Side-chain choices in a minibinder against a HicB family nuclease

A lone phenylalanine sits at the end of a helix in our target, an RNase H-like HicB family nuclease from Actinomycetes, of which this sequence may be a single domain. The site also takes in neighbouring strands and loops, with many acidic side chains.

Target: MQQEVTVPYTVEQDEDGIWNAHAQLRPGVGANGSGDTPDEAVEDLRESLTGLVEAFGVPRQITITVETP

Starting binder: MYKKYIDIFKKILEILKSLPPSERIKKIIELLKKLIELVEKLDGEKSEKEKRKLTREIFKVIKDIIFDLVKAGLKQYAIYFNNFQNVIQ

Co-folded model of the target and the binder:
Amino acid sequence: MQQEVTVPYTVEQDEDGIWNAHAQLRPGVGANGSGDTPDEAVEDLRESLTGLVEAFGVPRQITITVETP
Amino acid sequence: MYKKYIDIFKKILEILKSLPPSERIKKIIELLKKLIELVEKLDGEKSEKEKRKLTREIFKVIKDIIFDLVKAGLKQYAIYFNNFQNVIQ
Repeated sequence: MQQEVTVPYTVEQDEDGIWNAHAQLRPGVGANGSGDTPDEAVEDLRESLTGLVEAFGVPRQITITVETP
Repeated sequence: MYKKYIDIFKKILEILKSLPPSERIKKIIELLKKLIELVEKLDGEKSEKEKRKLTREIFKVIKDIIFDLVKAGLKQYAIYFNNFQNVIQ
């Protein structure tokens, strides 16, 4: 059975022109990805996050509905 | 600077070597040997550019280690590799 996990992430380019992506599953438990493009870095991160969730478990999540402009 | 983490990784390596051998355990052992090599290089490296390169390599090796640990039923060891990622980030 598959479960969906949504995780906020960042992606930034470093001084070498390499894109680095990062996400925290919870404090102290995070994953990294890198690539020549932002999309490649995010895909590398996605792979790392998949392993991380399988190792540490699915995080507790809640869903909210907000009004946006 | 990373000596205590290298010592932890070497202890895990000895634990893995003591387990019944399998192709998956052999793979984790090789990845962990590679990780130790990379961390030793990082510890002695002065160049910021080379440090960034080593760090990216280390992240990729840790990703593979964690995947294989899970598949081997050894996910209790994943925390040590995750903790090291936080240190060098």

The binder has 89 residues and faces the target with its third and fourth helices. All structures and binding effects here are computed, and experiments might show something different. Each variant is made from the current lead and compared with it, beginning with the starting design.

On binder helix 3, Arg52 forms salt bridges with target Glu15 and Asp16, while Arg56 pairs with Asp14 and Asp16 and rests against Ile18 and Ser34. Does valine in place of Arg52, with lysine in place of Arg56, weaken or strengthen binding?

Result: Predicted binding weakens greatly, and the binder has no reliable placement. Disrupted charge pairing is a likely cause, though the two swaps cannot be separated here.

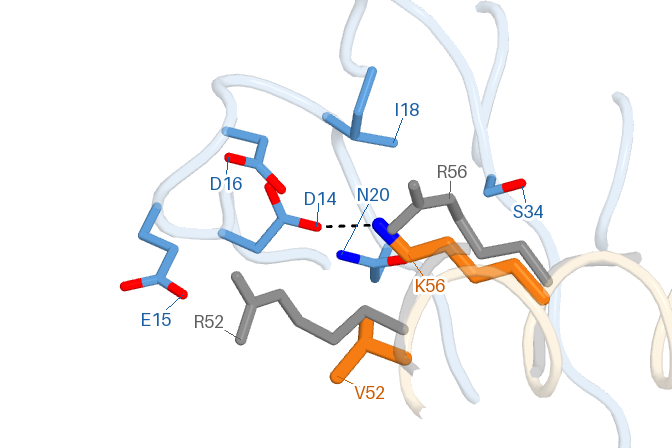
Valine for Arg52 and lysine for Arg56 near target Asp14, Glu15 and Asp16, with old side chains gray, new ones orange and target residues blue. Only one of the repeated predictions is pictured each time, with dashes for its possible hydrogen bonds; a bond that most other predictions lack is treated as absent in the text.

Binder Val39, on helix 2, has no consistent target contact, while Asn86, on helix 4, hydrogen-bonds to the backbone of target Gly28. What do isoleucine in place of Val39 and phenylalanine in place of Asn86 do to the interaction?

Result: They tighten the modelled interaction, and both enter the current lead. Ile39 still has no regular partner, but Phe86 lies across target His22, Gln24, Gly28, Val29 and Gly30. Glycines leave backbone exposed for a flat ring to cover, which may explain the gain, although neither swap is tested alone.

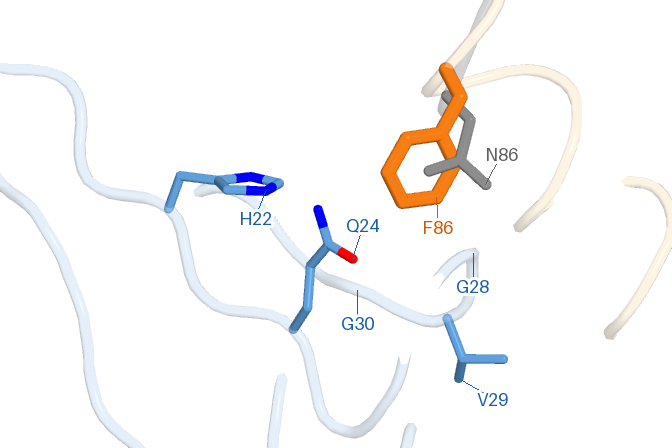
Phenylalanine for Asn86 beside target His22, Gln24 and Gly28 to Gly30.

Binder Asn82, on helix 4, hydrogen-bonds to the backbone of target Gly28 and Gly30 and touches Phe56, that lone phenylalanine. With glutamine in place of Asn82, should we expect the binder to improve?

Result: No, expect a steep decline. Gln82 keeps those contacts and adds target Val29, so the contacts do not explain the loss. Perhaps the longer side chain reaches the same partners only under strain.

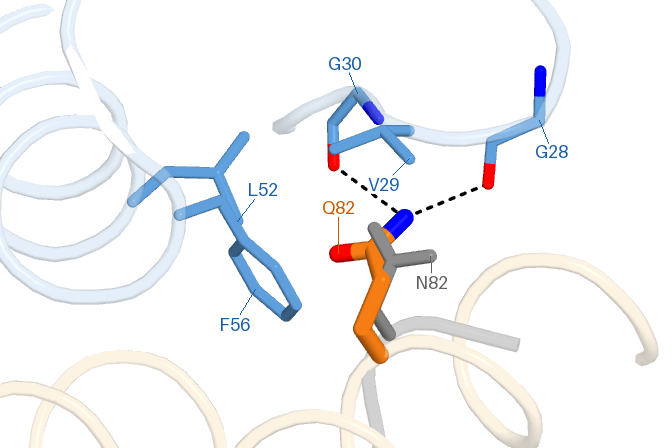
Glutamine for Asn82 among target Gly28, Val29, Gly30 and Phe56.

On helix 4, binder Ala78 touches target Phe56, and Phe86 covers the patch around target Gly28. If you tried methionine in place of Ala78 and glutamine in place of Phe86, what would you anticipate?

Result: Essentially no change in predicted binding, and neither swap is kept. Met78 reaches target Ala55 and Phe56, while Gln86 hydrogen-bonds to Gln24 and touches Gly28 and Val29. Binder Ile66 and Asn82 also pick up target Gly51 and Val29, respectively. A gain from one swap could be masking a loss from the other.

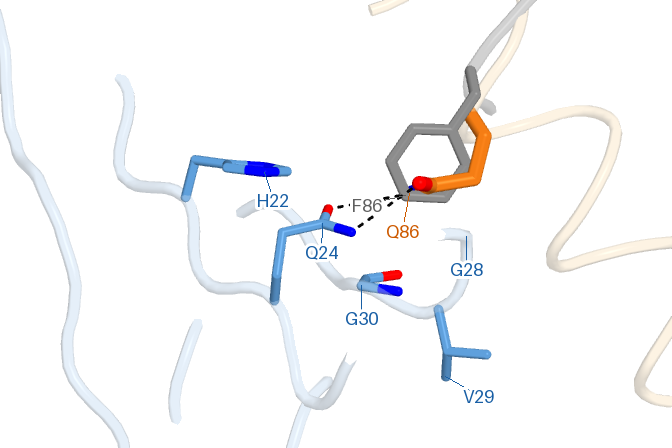
Glutamine for Phe86 beside target Gln24, Gly28 and Val29.

Binder Val70, on helix 3, leans against Glu54 and Ala55 of the target helix. Does phenylalanine in place of Val70 weaken or strengthen binding?

Result: It sharply weakens computed binding. The ring meets the same residues and finds no new partner, so it may be too bulky this close to the target helix.

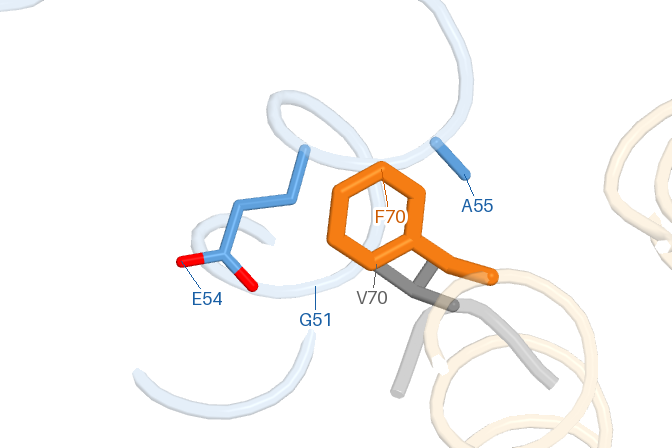
Phenylalanine for Val70 near target Gly51, Glu54 and Ala55.

Return to binder Arg56, paired with target Asp14 and Asp16 and lying against Ile18 and Ser34. What does tyrosine in place of Arg56 do to the interaction?

Result: It loosens the predicted interaction severely, leaving no dependable bound arrangement. Tyrosine offers bulk but no positive charge, which these aspartates probably need in a partner.

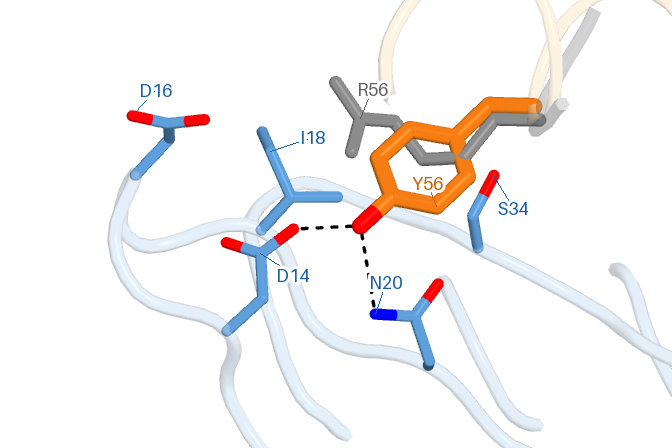
Tyrosine for Arg56 near target Asp14, Asp16, Ile18 and Ser34.

Binder Val70 still rests on target Glu54 and Ala55. If we introduce asparagine in place of Val70, should we expect the binder to improve?

Result: Yes, improvement is expected, and Asn70 joins the current lead. It keeps both contacts and hydrogen-bonds to the backbone of target Gly51. Binder Lys75 now also touches target Glu54 and bonds to its backbone. A compact amide seems to satisfy a backbone group that valine and phenylalanine cannot.

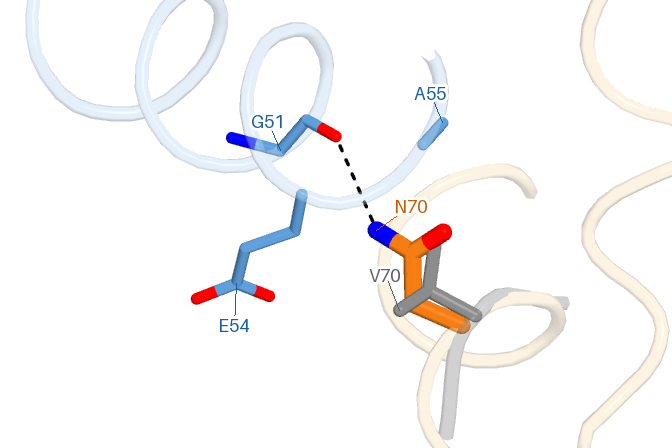
Asparagine for Val70 near target Gly51, Glu54 and Ala55.

Binder Asn82 bonds to the backbone at target Gly28 and Gly30, next to Phe56. What outcome would you anticipate from aspartate in place of Asn82?

Result: A large predicted decline. Asp82 keeps the Gly30 bond and touches target Leu52 and Phe56, and binder Gln85 gains a hydrogen bond to target Asn32, but the Gly28 bond disappears. Aspartate lacks asparagine's donor group and brings negative charge to an acidic target, and both probably count against it.

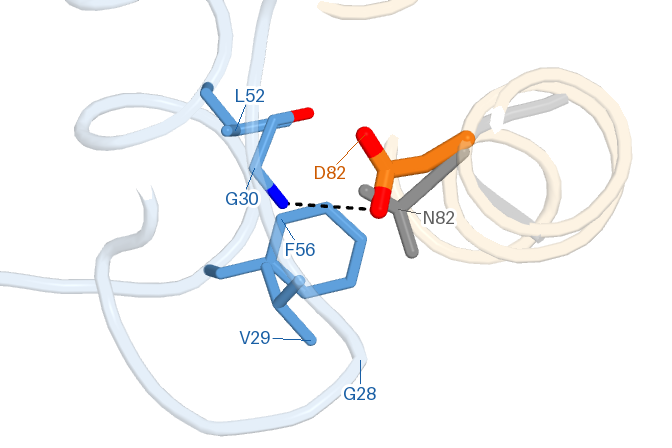
Aspartate for Asn82 among target Gly28, Gly30, Leu52 and Phe56.

Binder Ala78 contacts only target Phe56. Does valine in place of Ala78 weaken or strengthen binding?

Result: It strengthens predicted binding and is carried into the current lead. Val78 meets both Ala55 and Phe56 of the target, though binder Asn70 and Lys75 no longer rest against Glu54. A modestly larger nonpolar side chain likely covers this hydrophobic patch more fully.

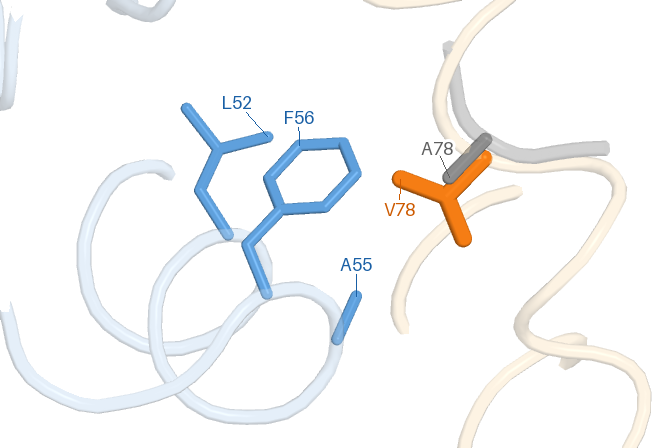
Valine for Ala78 beside target Leu52, Ala55 and Phe56.

Binder Gln85, on helix 4, hydrogen-bonds to the backbone of target Gly30. What does valine in place of Gln85 do to the interaction?

Result: Nothing notable; the modelled interaction holds, and the current lead retains glutamine. Val85 only grazes target Gly30 and Asn32, suggesting that the lost bond contributes little, perhaps because water can replace it.

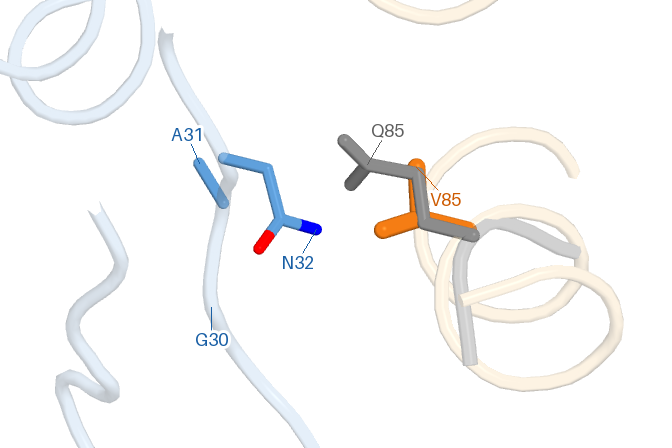
Valine for Gln85 near target Gly30, Ala31 and Asn32.

Binder Arg52 pairs with target Glu15 and Asp16, while Asn70 bonds to target Gly51 and touches Ala55. Should we expect improvement from alanine in place of Arg52 together with serine in place of Asn70?

Result: No, expect a large decline, with no trustworthy model of the complex. Alanine cannot form salt bridges and serine may fall short of Gly51, so either swap could be responsible.

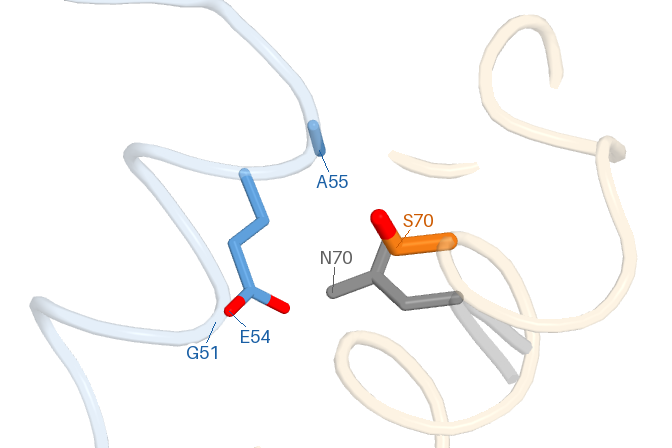
Serine for Asn70 near target Gly51, Glu54 and Ala55.

Now take binder Arg52 alone, with its salt bridges to target Glu15 and Asp16. What would you anticipate from aspartate in place of Arg52?

Result: A steep drop in predicted binding, and the binder's position becomes uncertain. An acid facing an acidic loop probably turns attraction into repulsion.

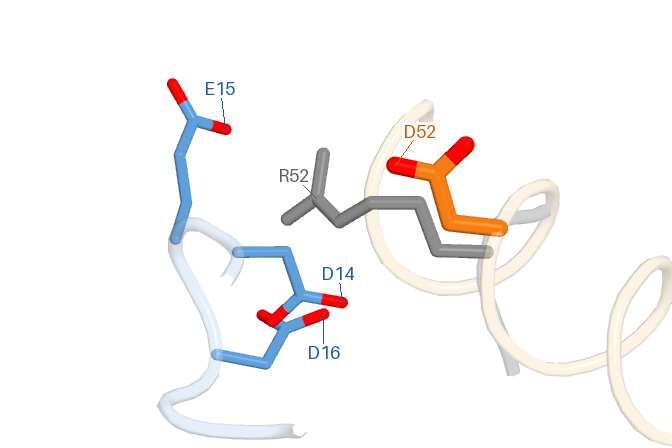
Aspartate for Arg52, overlaid on the earlier design's pose, near target Asp14, Glu15 and Asp16.

Binder Lys60, on helix 3, forms a salt bridge with target Asp44 and hydrogen-bonds to both the side chain and backbone of Ser34. Does glutamate in place of Lys60 weaken or strengthen binding?

Result: Computed binding weakens greatly, and no convincing complex emerges. Glutamate cannot donate hydrogen bonds as lysine does, and it likely repels Asp44.

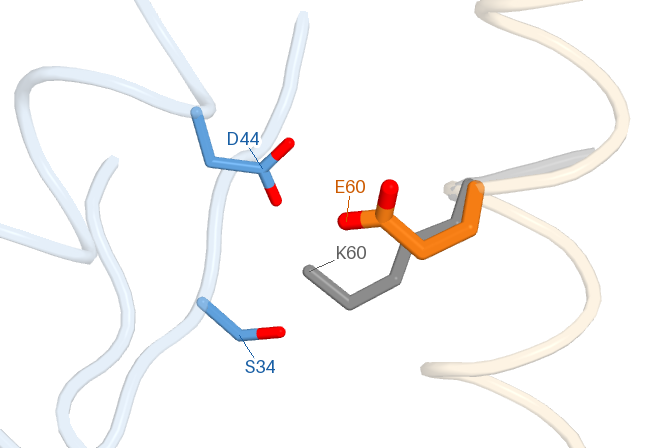
Glutamate for Lys60, overlaid on the earlier design's pose, near target Ser34 and Asp44.

Binder Asn70 bonds to the backbone of target Gly51 and touches Ala55. What does alanine in place of Asn70 do to the interaction?

Result: It greatly loosens the predicted interaction. Ala70 keeps only Ala55, binder Lys60 loses its bond to the target Ser34 backbone, and Asn82 leaves Phe56. Binder Ile66 gains target Leu52 and Lys71 pairs with Glu54, but these apparently do not compensate. The amide may help seat the whole helix.

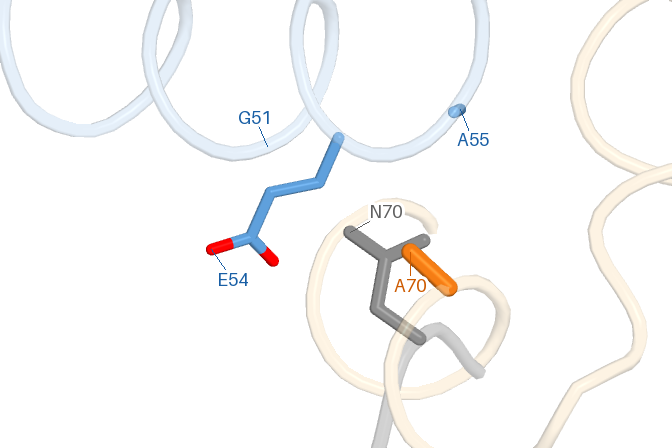
Alanine for Asn70 near target Gly51, Glu54 and Ala55.

Binder Lys60 links target Ser34 and Asp44. With histidine in place of Lys60, should we expect the binder to improve?

Result: No, expect a decline. His60 merely brushes Asp44, the Ser34 bonds vanish, and binder Asn82 loses contact with target Phe56. Shorter and mostly neutral, histidine probably cannot do lysine's job, though it avoids glutamate's repulsion.

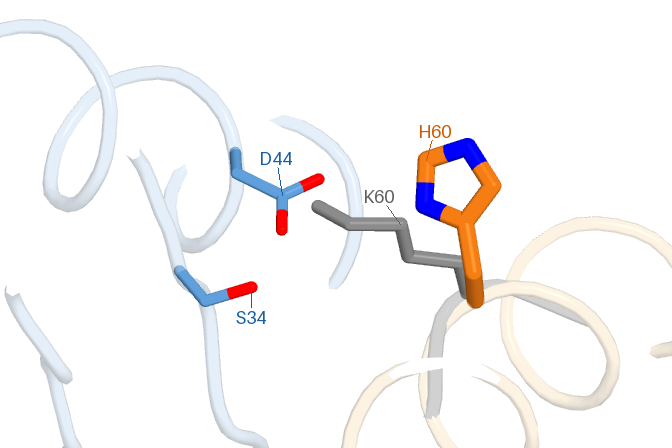
Histidine for Lys60 near target Ser34 and Asp44.

Binder Lys49, early in helix 3, lies against target Asp16. If you tried arginine in place of Lys49, what would you anticipate?

Result: A large decline in modelled binding. Arg49 keeps the contact and adds a salt bridge to Asp16, but binder Arg56 loses its own bridge there, and Gln85 loses its bond to target Gly30. The arginines may be competing for one carboxylate.

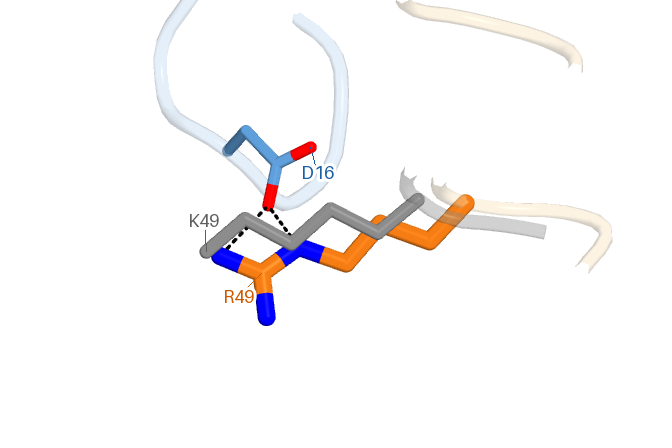
Arginine for Lys49 beside target Asp16.

Binder Phe59, on helix 3, rests on Asn32 in a target strand. Does isoleucine in place of Phe59 weaken or strengthen binding?

Result: Predicted binding weakens severely, and the binder cannot be placed with any certainty. Both side chains are hydrophobic, so the ring's reach and flat face are probably what matter.

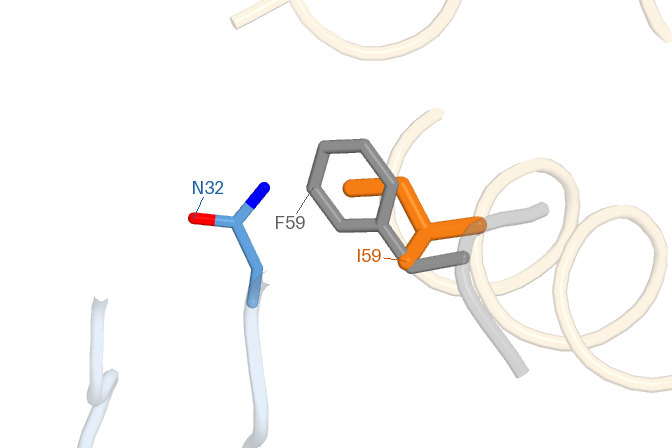
Isoleucine for Phe59 beside target Asn32.

Binder Ile79, on helix 4, sits against target Phe56. What does lysine in place of Ile79 do to the interaction?

Result: It loosens the computed interaction a great deal. Lys79 hardly meets the ring, and a flexible, charged side chain is likely a poor cover for this nonpolar spot.

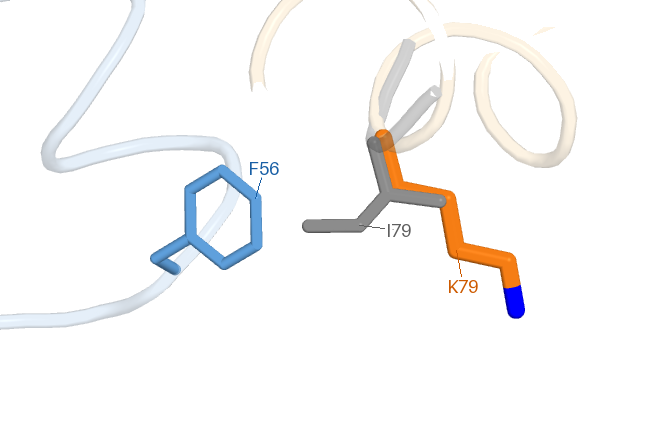
Lysine for Ile79 beside target Phe56, with the old binder overlaid on the new pose.

The best design overall carries Ile39, Asn70, Val78 and Phe86. It is predicted to bind far better than the starting design, and its interface is modelled with confidence.

Final binder: MYKKYIDIFKKILEILKSLPPSERIKKIIELLKKLIELIEKLDGEKSEKEKRKLTREIFKVIKDIIFDLNKAGLKQYVIYFNNFQFVIQ

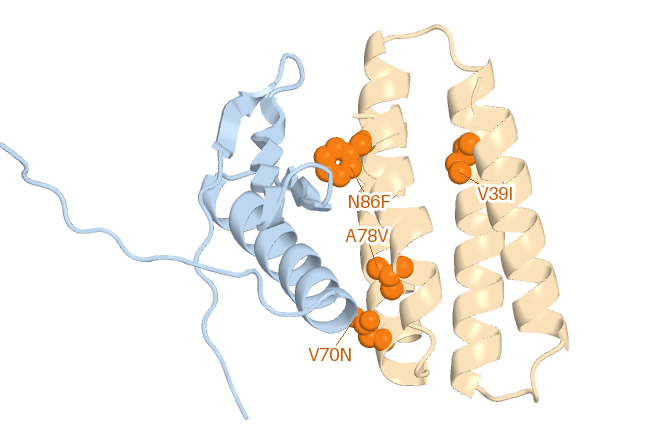
The whole final complex, with the target pale blue, the binder pale orange and side chains that differ from the start as orange spheres.

What, then, does this target want from a binder? Along helix 3, the predictions favor long, positive side chains: Arg52 and Arg56 facing target Asp14 to Asp16, and Lys60 linking target Ser34 and Asp44. Binder Lys63 pairs with target Asp44 and Glu47 too, though it is never varied. Where the target exposes backbone, they favor short amides, with Asn70 at target Gly51 and Asn82 at Gly28 and Gly30. Around target Phe56 they favor the branched, nonpolar Val78 and Ile79. Over the strands they favor aromatic rings, Phe59 and, less certainly, Phe86, while binder position 85 tolerates losing its hydrogen bond.

The predictions argue against removing or reversing the charges at binder positions 52, 56 and 60, adding a rival arginine at 49, or putting lysine at 79. They also disfavor a smaller branched side chain at 59, a bulky ring or a bare methyl group at 70, and even asparagine's close relatives at 82.